The target was a DUF2783 domain-containing protein from Nocardioides, and the sequence used may be one domain of it. The binder was a 126-residue nanobody (VHH), numbered here sequentially along its chain rather than by an antibody scheme.

Target sequence: MNTTTETSRGLSSAELDELYSLLSAGLTAAGDEQTSMVLARLALLLMHEVGDKERVHAAIQDALAPW

Starting nanobody: QVQLVESGGGLVQAGGSLRLSCAVSGRTDRILQMGWFRQAPGKEREFVATIIWPDGDTLYADSVKGRFTISRDTAKNMVFLQMNSLKIEDTALYYCAVKKLRPRGSESPRGLSEYWGQGTQVTVSS

In silico complex, binder last:
Amino acid sequence: MNTTTETSRGLSSAELDELYSLLSAGLTAAGDEQTSMVLARLALLLMHEVGDKERVHAAIQDALAPW
Amino acid sequence: QVQLVESGGGLVQAGGSLRLSCAVSGRTDRILQMGWFRQAPGKEREFVATIIWPDGDTLYADSVKGRFTISRDTAKNMVFLQMNSLKIEDTALYYCAVKKLRPRGSESPRGLSEYWGQGTQVTVSS
Repeated sequence: MNTTTETSRGLSSAELDELYSLLSAGLTAAGDEQTSMVLARLALLLMHEVGDKERVHAAIQDALAPW
Repeated sequence: QVQLVESGGGLVQAGGSLRLSCAVSGRTDRILQMGWFRQAPGKEREFVATIIWPDGDTLYADSVKGRFTISRDTAKNMVFLQMNSLKIEDTALYYCAVKKLRPRGSESPRGLSEYWGQGTQVTVSS
């Protein structure tokens, strides 16, 4: 199932809330015209960290669906 | 395991209002998004409204814009649908749904789990 040699630990709910708040504040400070560019860079950085084509493909599809 | 329980449905005359509630219980951490859907007899389930859980951003189906309002109470893990100016075509079984972020380490490539309630009936009469 999970292995200890891969960092398979996910974010806790508290960590996720904190990081989301950090991102939201940063986007507000950067301004509306920067939002798309910042989010695109973040997505590419996170795709790199995930490092798994199938998981990234699924995440893109989830994000593009209105639900 | 997550349970969703809808309430607030009923019979109402056209032009009237109803407010639906949905309570989420069980494992309520990591909620990304909640929404309302509806299904009339013989038709496919259709999207009604959704709310992004952390920031409250909303999206509505065109058929309900201006008449329905989705809202949330994050402390109580509840989502609501205020339905005003109801029309006969709004008659349907209304479902609450939640999308949660999966814990890391799942074998699924999908990062989201999806759970549904049993629905609450809304019947609009002329």

The site on the target took in a loop from Arg9 to Ser12, helical residues between Ser13 and Leu39, and Pro66 and Trp67 at the end of the chain. Every structure, and every gain, loss or lack of effect described here, was estimated by computation and not measured.

Each candidate was made from, and compared with, the best design up to that point, called the parent. All changes were in the nanobody. The first parent was the starting design, which had no reliable modelled position on the target.

## Candidate 1: A97F

A97F put an aromatic ring in place of a small CDR3 side chain, Ala97, whose contacts could not be assigned. The change was predicted to impair binding and was dropped. The candidate also lacked a dependable pose, so no contacts could explain the result.

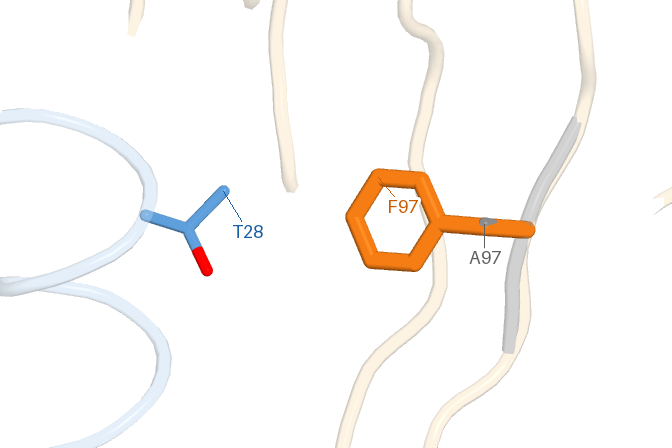
A97F near target Thr28, with the old side chain in gray, the new one in orange and target residues in blue. Dashes in these pictures mark polar contacts in a single prediction; the text follows the consensus of the predictions, so the two can differ.

## Candidate 2: D29S/S106V

D29S removed a negative charge from CDR1, and S106V made a CDR3 position hydrophobic. Neither old residue had known contacts. Together they were predicted to improve binding, and this candidate became the parent.

The nanobody now had a defined pose, with Ser29 brushing target Asp17 and Val106 making no consistent contact. An aspartate at position 29 may have been repelled by Asp17, although the two changes were not tested separately.

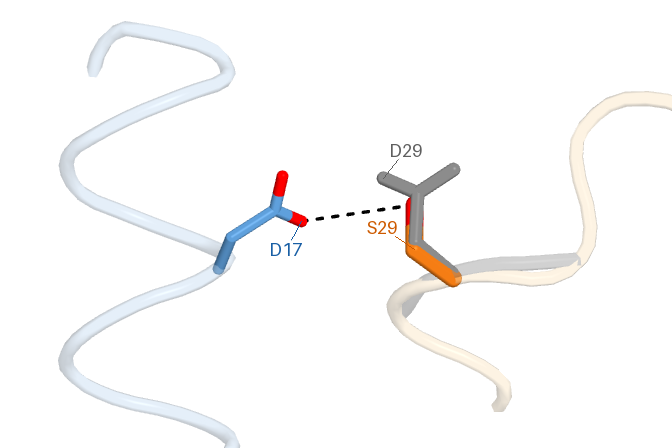
D29S beside target Asp17.

## Candidate 3: R102Y/P103Y

R102Y/P103Y placed neighbouring tyrosines in CDR3. Arg102 had grazed target Leu16, while Pro103 had rested against Ser13 and Leu16. Predicted binding was impaired, and the parent stayed.

The pose became uncertain. Proline restricts the backbone, so its loss may have loosened the loop, or the rings may have been too bulky for this surface.

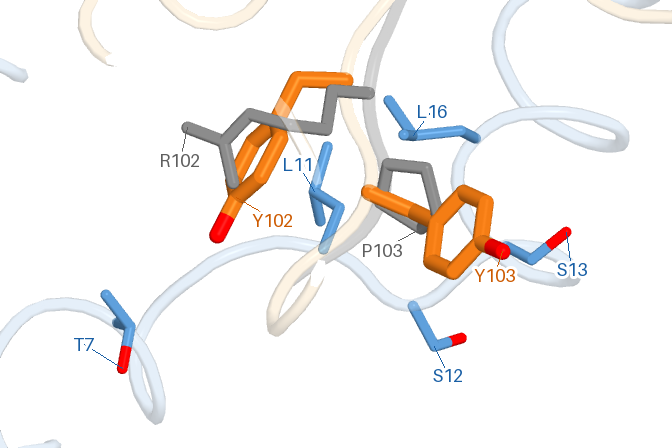
R102Y/P103Y with target Thr7, Leu11, Ser12, Ser13 and Leu16.

## Candidate 4: R30Y/L59N

R30Y replaced a CDR1 arginine that lay against target Leu16 and Asp17 and formed a salt bridge with the latter. L59N replaced a CDR2 leucine that packed on target Pro66. The pair was predicted to impair binding and was not kept.

Tyr30 leaned on Ser13 instead, and Asn59 had no stable partner. Nanobody Gln33 also lost its hydrogen bond to the Pro66 backbone, and framework Phe47 lost its packing there. Giving up both a charge pair and a nonpolar contact probably loosened separate parts of the interface.

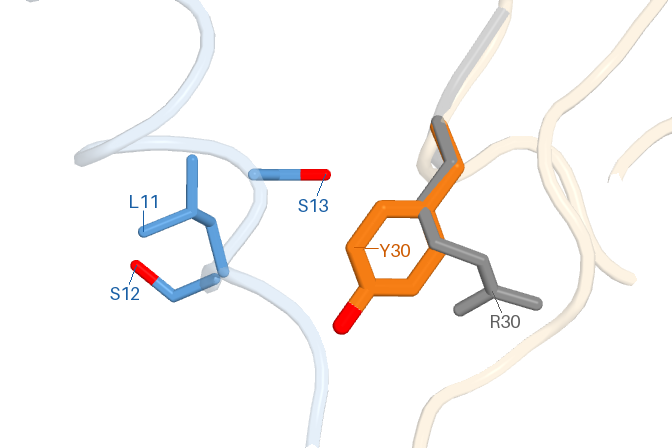
R30Y with target Leu11, Ser12 and Ser13.

## Candidate 5: S29D/L101K

S29D restored the aspartate where Ser29 had lightly touched target Asp17. L101K put a charge in place of CDR3 Leu101, which sat against target Leu16. This combination was predicted to impair binding severely and was discarded.

No reliable pose remained. Repulsion from Asp17 and the loss of leucine's nonpolar fit were both plausible causes.

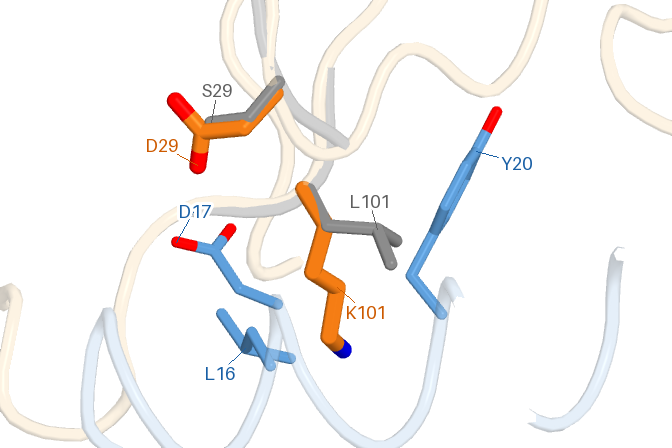
S29D/L101K with target Leu16, Asp17 and Tyr20.

## Candidate 6: R30M/R102Q

R30M/R102Q exchanged two arginines for long, neutral side chains. Arg30 had supplied packing and the salt bridge to target Asp17, whereas Arg102 had only skimmed Leu16. The prediction was impaired binding, so the parent was retained.

The model could not place this candidate with confidence. Methionine can mimic arginine's hydrocarbon stem but not its charge, which made the missing salt bridge a likely contributor.

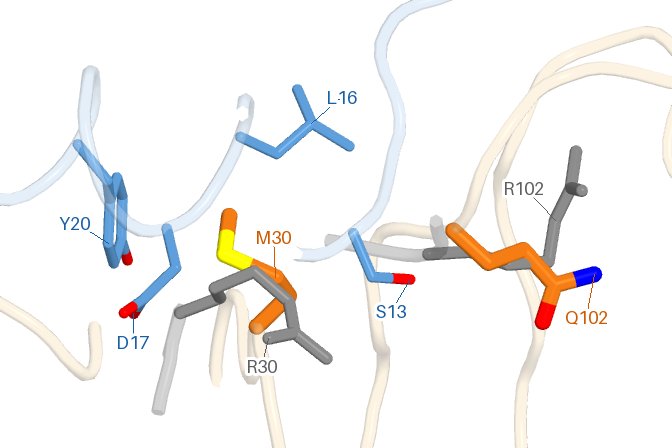
R30M/R102Q with target Ser13, Leu16, Asp17 and Tyr20.

## Candidate 7: R30N/P54D

R30N shortened and neutralized the residue that paired with target Asp17. P54D introduced an acid in CDR2, where Pro54 had packed against target Tyr20. These changes were predicted to impair binding and were set aside.

The pose was unresolved. Asparagine could not form the salt bridge, and aspartate was probably a poor substitute for a nonpolar ring beside Tyr20.

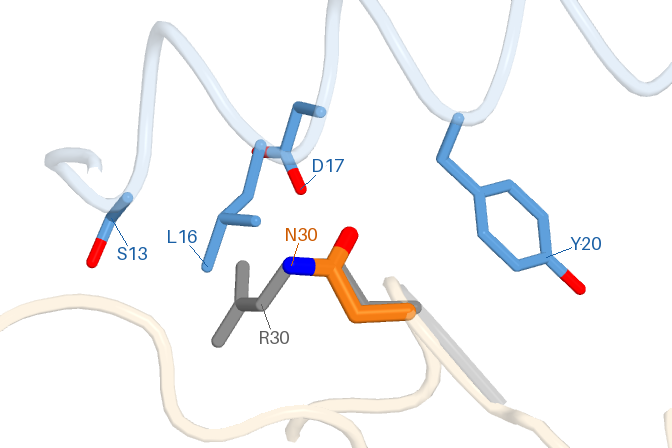
R30N with target Ser13, Leu16, Asp17 and Tyr20.

## Candidate 8: P54I/D55Y

P54I/D55Y put larger, uncharged side chains in CDR2. Pro54 had contacted target Tyr20, and Asp55 had lain against Thr35. Binding was predicted to improve, making this the new parent.

Ile54 kept the Tyr20 contact and also reached Leu23, Ser24 and Leu27, while Tyr55 still packed on Thr35. Broader coverage of this largely hydrophobic helix face was the likeliest reason, though removing the charge at position 55 may also have helped.

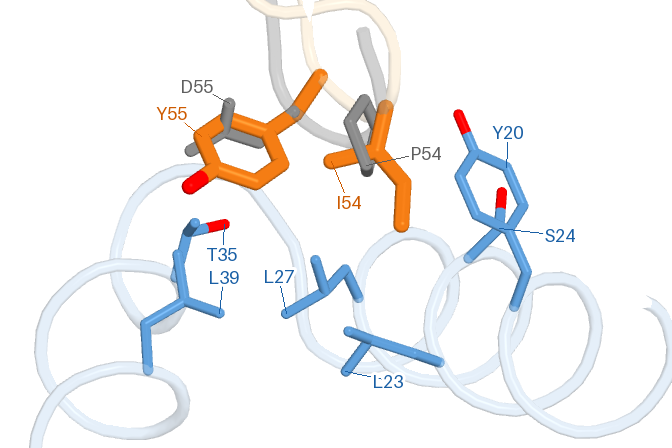
P54I/D55Y with target Tyr20, Leu23, Ser24, Leu27, Thr35 and Leu39.

## Candidate 9: G35F/L101I

G35F added a ring at the end of CDR1, where Gly35 had just reached target Trp67. L101I moved the branch point of the side chain that packed on target Leu16. A large impairment of binding was predicted, and neither change was carried forward.

The candidate had no trustworthy pose. Phenylalanine may have filled space that Trp67 needed, and isoleucine may have fitted the CDR3 loop less well.

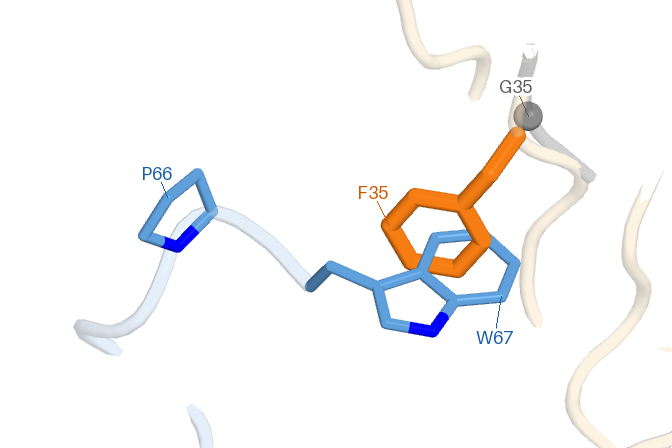
G35F near target Pro66 and Trp67.

## Candidate 10: G35L/A97I

G35L/A97I enlarged two small residues next to target Trp67. Gly35 had made marginal contact with it, and Ala97 had packed against it. The candidate was predicted to impair binding greatly, leaving the parent in place.

Again no pose could be trusted. Glycine and alanine probably left a hollow for the indole ring, in which case added hydrophobic bulk would have displaced it.

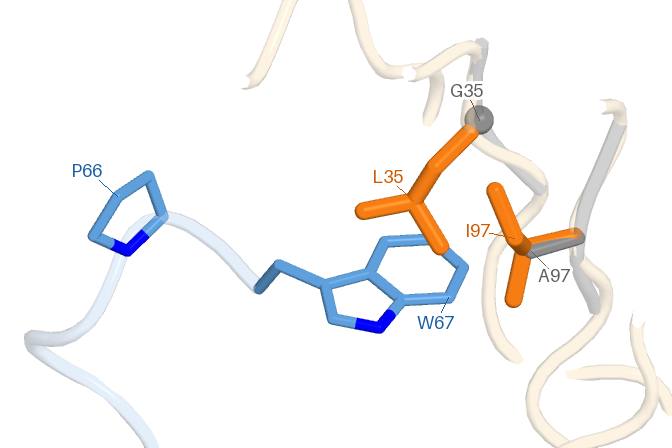
G35L/A97I near target Pro66 and Trp67.

## Candidate 11: G35M/W53V

G35M introduced a flexible side chain beside target Trp67. W53V shrank a CDR2 tryptophan that had only grazed target Tyr20. Predicted binding was strongly impaired, and the pair was rejected.

The defined pose disappeared, as it had with both earlier replacements of Gly35. That pattern suggested a need for empty space there, although each replacement came with a second change, and Trp53 may itself have supported CDR2.

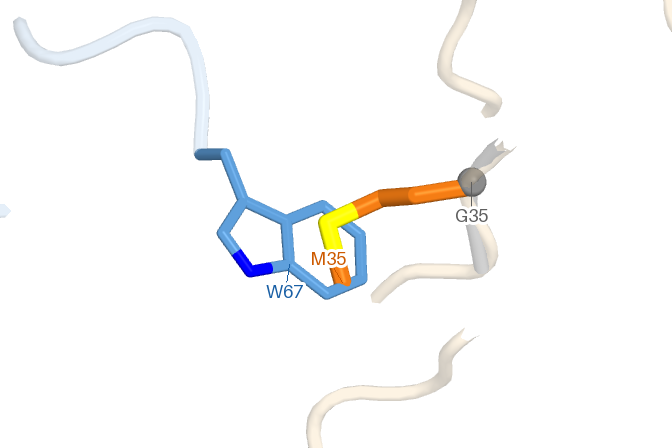
G35M near target Trp67.

## Candidate 12: Y55S

Y55S reduced the CDR2 tyrosine that packed on target Thr35 to a small polar residue. On its own, it was predicted to improve binding, and it passed into the parent.

Ser55 made only light contact with Thr35 and Leu39, so added packing did not explain the gain. The ring was evidently dispensable, and a smaller residue may have let the loop settle more easily.

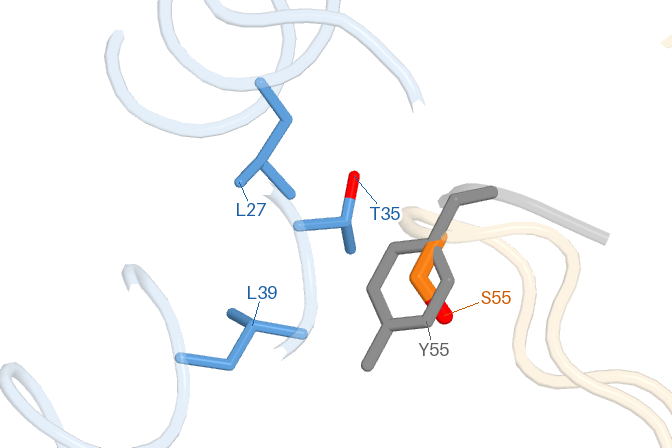
Y55S with target Leu27, Thr35 and Leu39.

## Candidate 13: T50A/P103R

T50A trimmed a CDR2 residue that lay against target Trp67. P103R replaced the proline on target Ser13 and Leu16 with a long, charged side chain. The two were predicted to impair binding sharply and were not adopted.

Ala50 still packed on Trp67, but Arg103 only brushed Leu11 and Leu16. Nanobody Arg30 gained packing on Asp17 but lost a hydrogen bond to Ser13, Gln33 lost its bond to the Pro66 backbone, and Ile54 came off Tyr20. Nanobody Arg104 also ended up near the like charge of target Arg55. Such scattered effects suggested a shift of the whole interface, perhaps because CDR3 had lost its rigid proline.

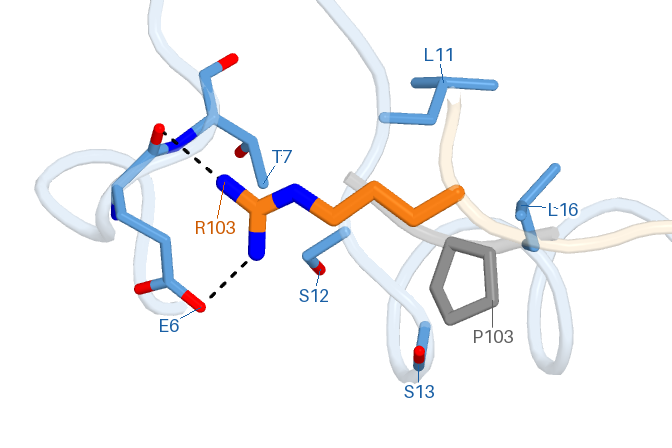
P103R with target Glu6, Thr7, Leu11, Ser12, Ser13 and Leu16.

## Candidate 14: S55A/V98Y

S55A removed the hydroxyl from a residue in light contact with target Thr35 and Leu39. V98Y enlarged a CDR3 residue at the margin of target Trp67. The model predicted impaired binding, and the parent stood.

Ala55 grazed only Thr35, and Tyr98 made no more of Trp67 than valine had. Elsewhere, nanobody Arg27 gained a salt bridge to Asp17 and Leu101 gained packing on Leu16. These contacts did not account for the decline.

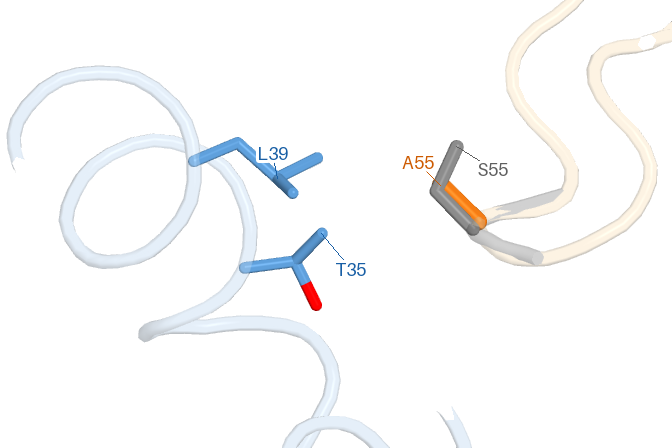
S55A with target Thr35 and Leu39.

## Candidate 15: D57S/R110Q

D57S neutralized a CDR2 aspartate that had skimmed target Thr35. R110Q neutralized a CDR3 arginine with no consistent target contact. The pair was predicted to improve binding and gave the next parent.

Ser57 had no steady partner, but Gln110 packed on target Gly10 and hydrogen-bonded to the Leu11 backbone. Packing was also gained between nanobody Arg30 and Asp17, Leu101 and Leu16, and Pro103 and Ser12. The glutamine amide, well suited to exposed backbone, may have secured the target's loop, but its effect was not separated from that of D57S.

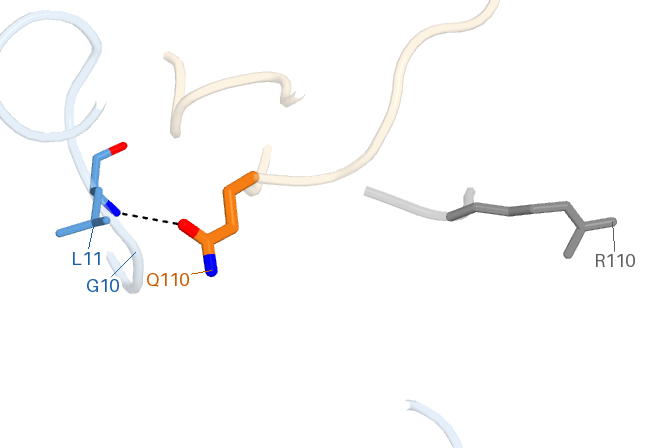
R110Q with target Gly10 and Leu11.

## Candidate 16: R30K/L101G

R30K kept the positive charge facing target Leu16 and Asp17. L101G removed a side chain that now packed on both Leu16 and Tyr20. Binding was predicted to be heavily impaired, so the parent was kept.

Lys30 preserved the salt bridge and the Leu16 contact and hydrogen-bonded to Ser13, whereas Gly101 had no lasting contact. The lost leucine was therefore the likelier cause, and the earlier candidates with lysine or isoleucine there were consistent with a need for its particular shape.

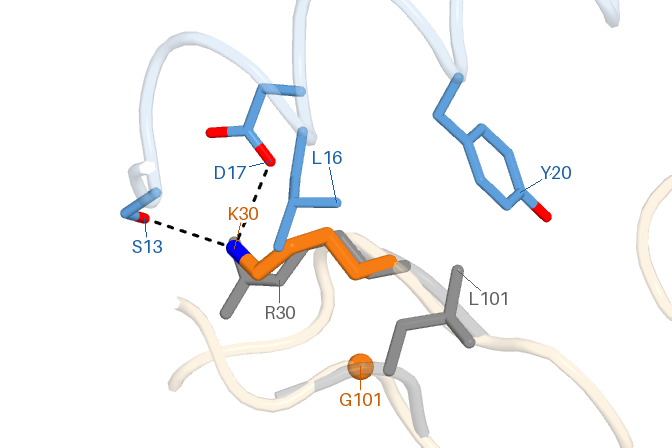
R30K/L101G with target Ser13, Leu16, Asp17 and Tyr20.

## Candidate 17: Q33R

Q33R lengthened and charged a CDR1 residue that hydrogen-bonded to the backbone of target Pro66 and packed on Trp67. This single change was predicted to impair binding by a wide margin and was dropped.

Arg33 kept both interactions, and the losses appeared in CDR3. Gln110 no longer engaged target Gly10 or Leu11, and Glu114 lost its hydrogen bond to Trp67. The larger, charged side chain probably disturbed how CDR3 sat on the target.

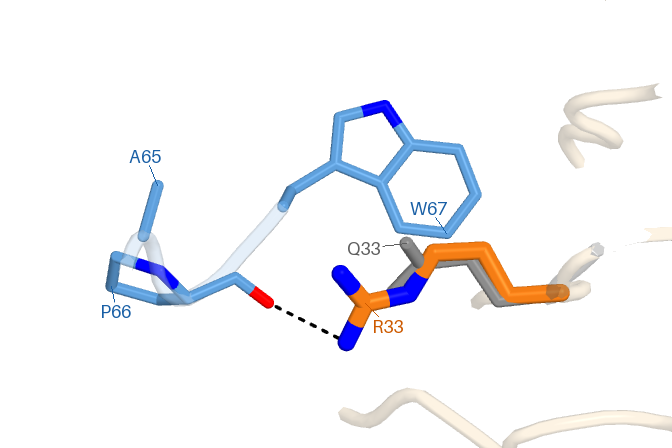
Q33R with target Ala65, Pro66 and Trp67.

## What the predictions favored

Candidate 15 was the best design overall, carrying D29S/P54I/D55S/D57S/S106V/R110Q relative to the start. These changes were predicted to improve binding greatly, and the modelled interface was confident.

Final nanobody: QVQLVESGGGLVQAGGSLRLSCAVSGRTSRILQMGWFRQAPGKEREFVATIIWISGSTLYADSVKGRFTISRDTAKNMVFLQMNSLKIEDTALYYCAVKKLRPRGVESPQGLSEYWGQGTQVTVSS

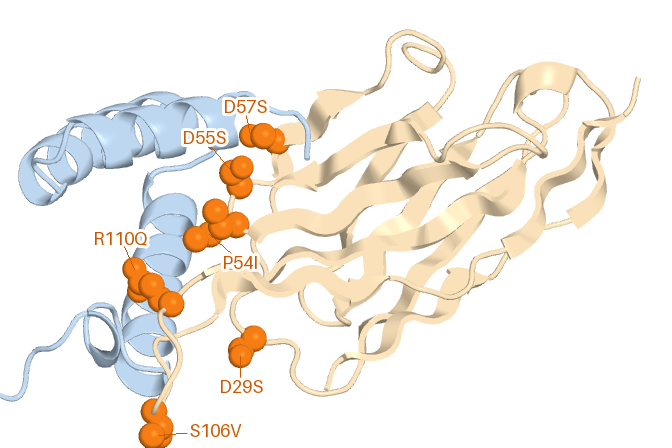
The whole final complex, with the target in pale blue, the nanobody in pale orange and side chains that differ from the start as orange spheres.

The predictions favored a roomy pocket for target Trp67, lined by nanobody Gln33, Phe37, Thr50, Ala97, Lys99 and Glu114, with small residues at positions 35 and 97. Lys99 and Glu114 hydrogen-bonded to Trp67, while Gln33 bonded to the backbone of Pro66, whose ring met the nonpolar Phe47 and Leu59.

Along the target's helix, they favored a positive side chain at nanobody position 30 opposite Asp17, leucine at 101 against Leu16 and Tyr20, and isoleucine at 54 across Tyr20, Leu23, Ser24 and Leu27. The Ile31 backbone added a hydrogen bond to Tyr20. At the target's loop, the preferred arrangement had Pro103 against Ser12 and the start of the helix, with Arg104 and Gln110 hydrogen-bonding to the backbone at Gly10 and Leu11. Small, neutral serines served at positions 29, 55 and 57.

The predictions weighed against bulk at positions 35 and 97, arginine at 33, an acid at 29 or 54, loss of the charge at 30, and replacement of Leu101 or Pro103. Most of these preferences were inferred from paired changes, and only A97F, Y55S and Q33R were tested alone.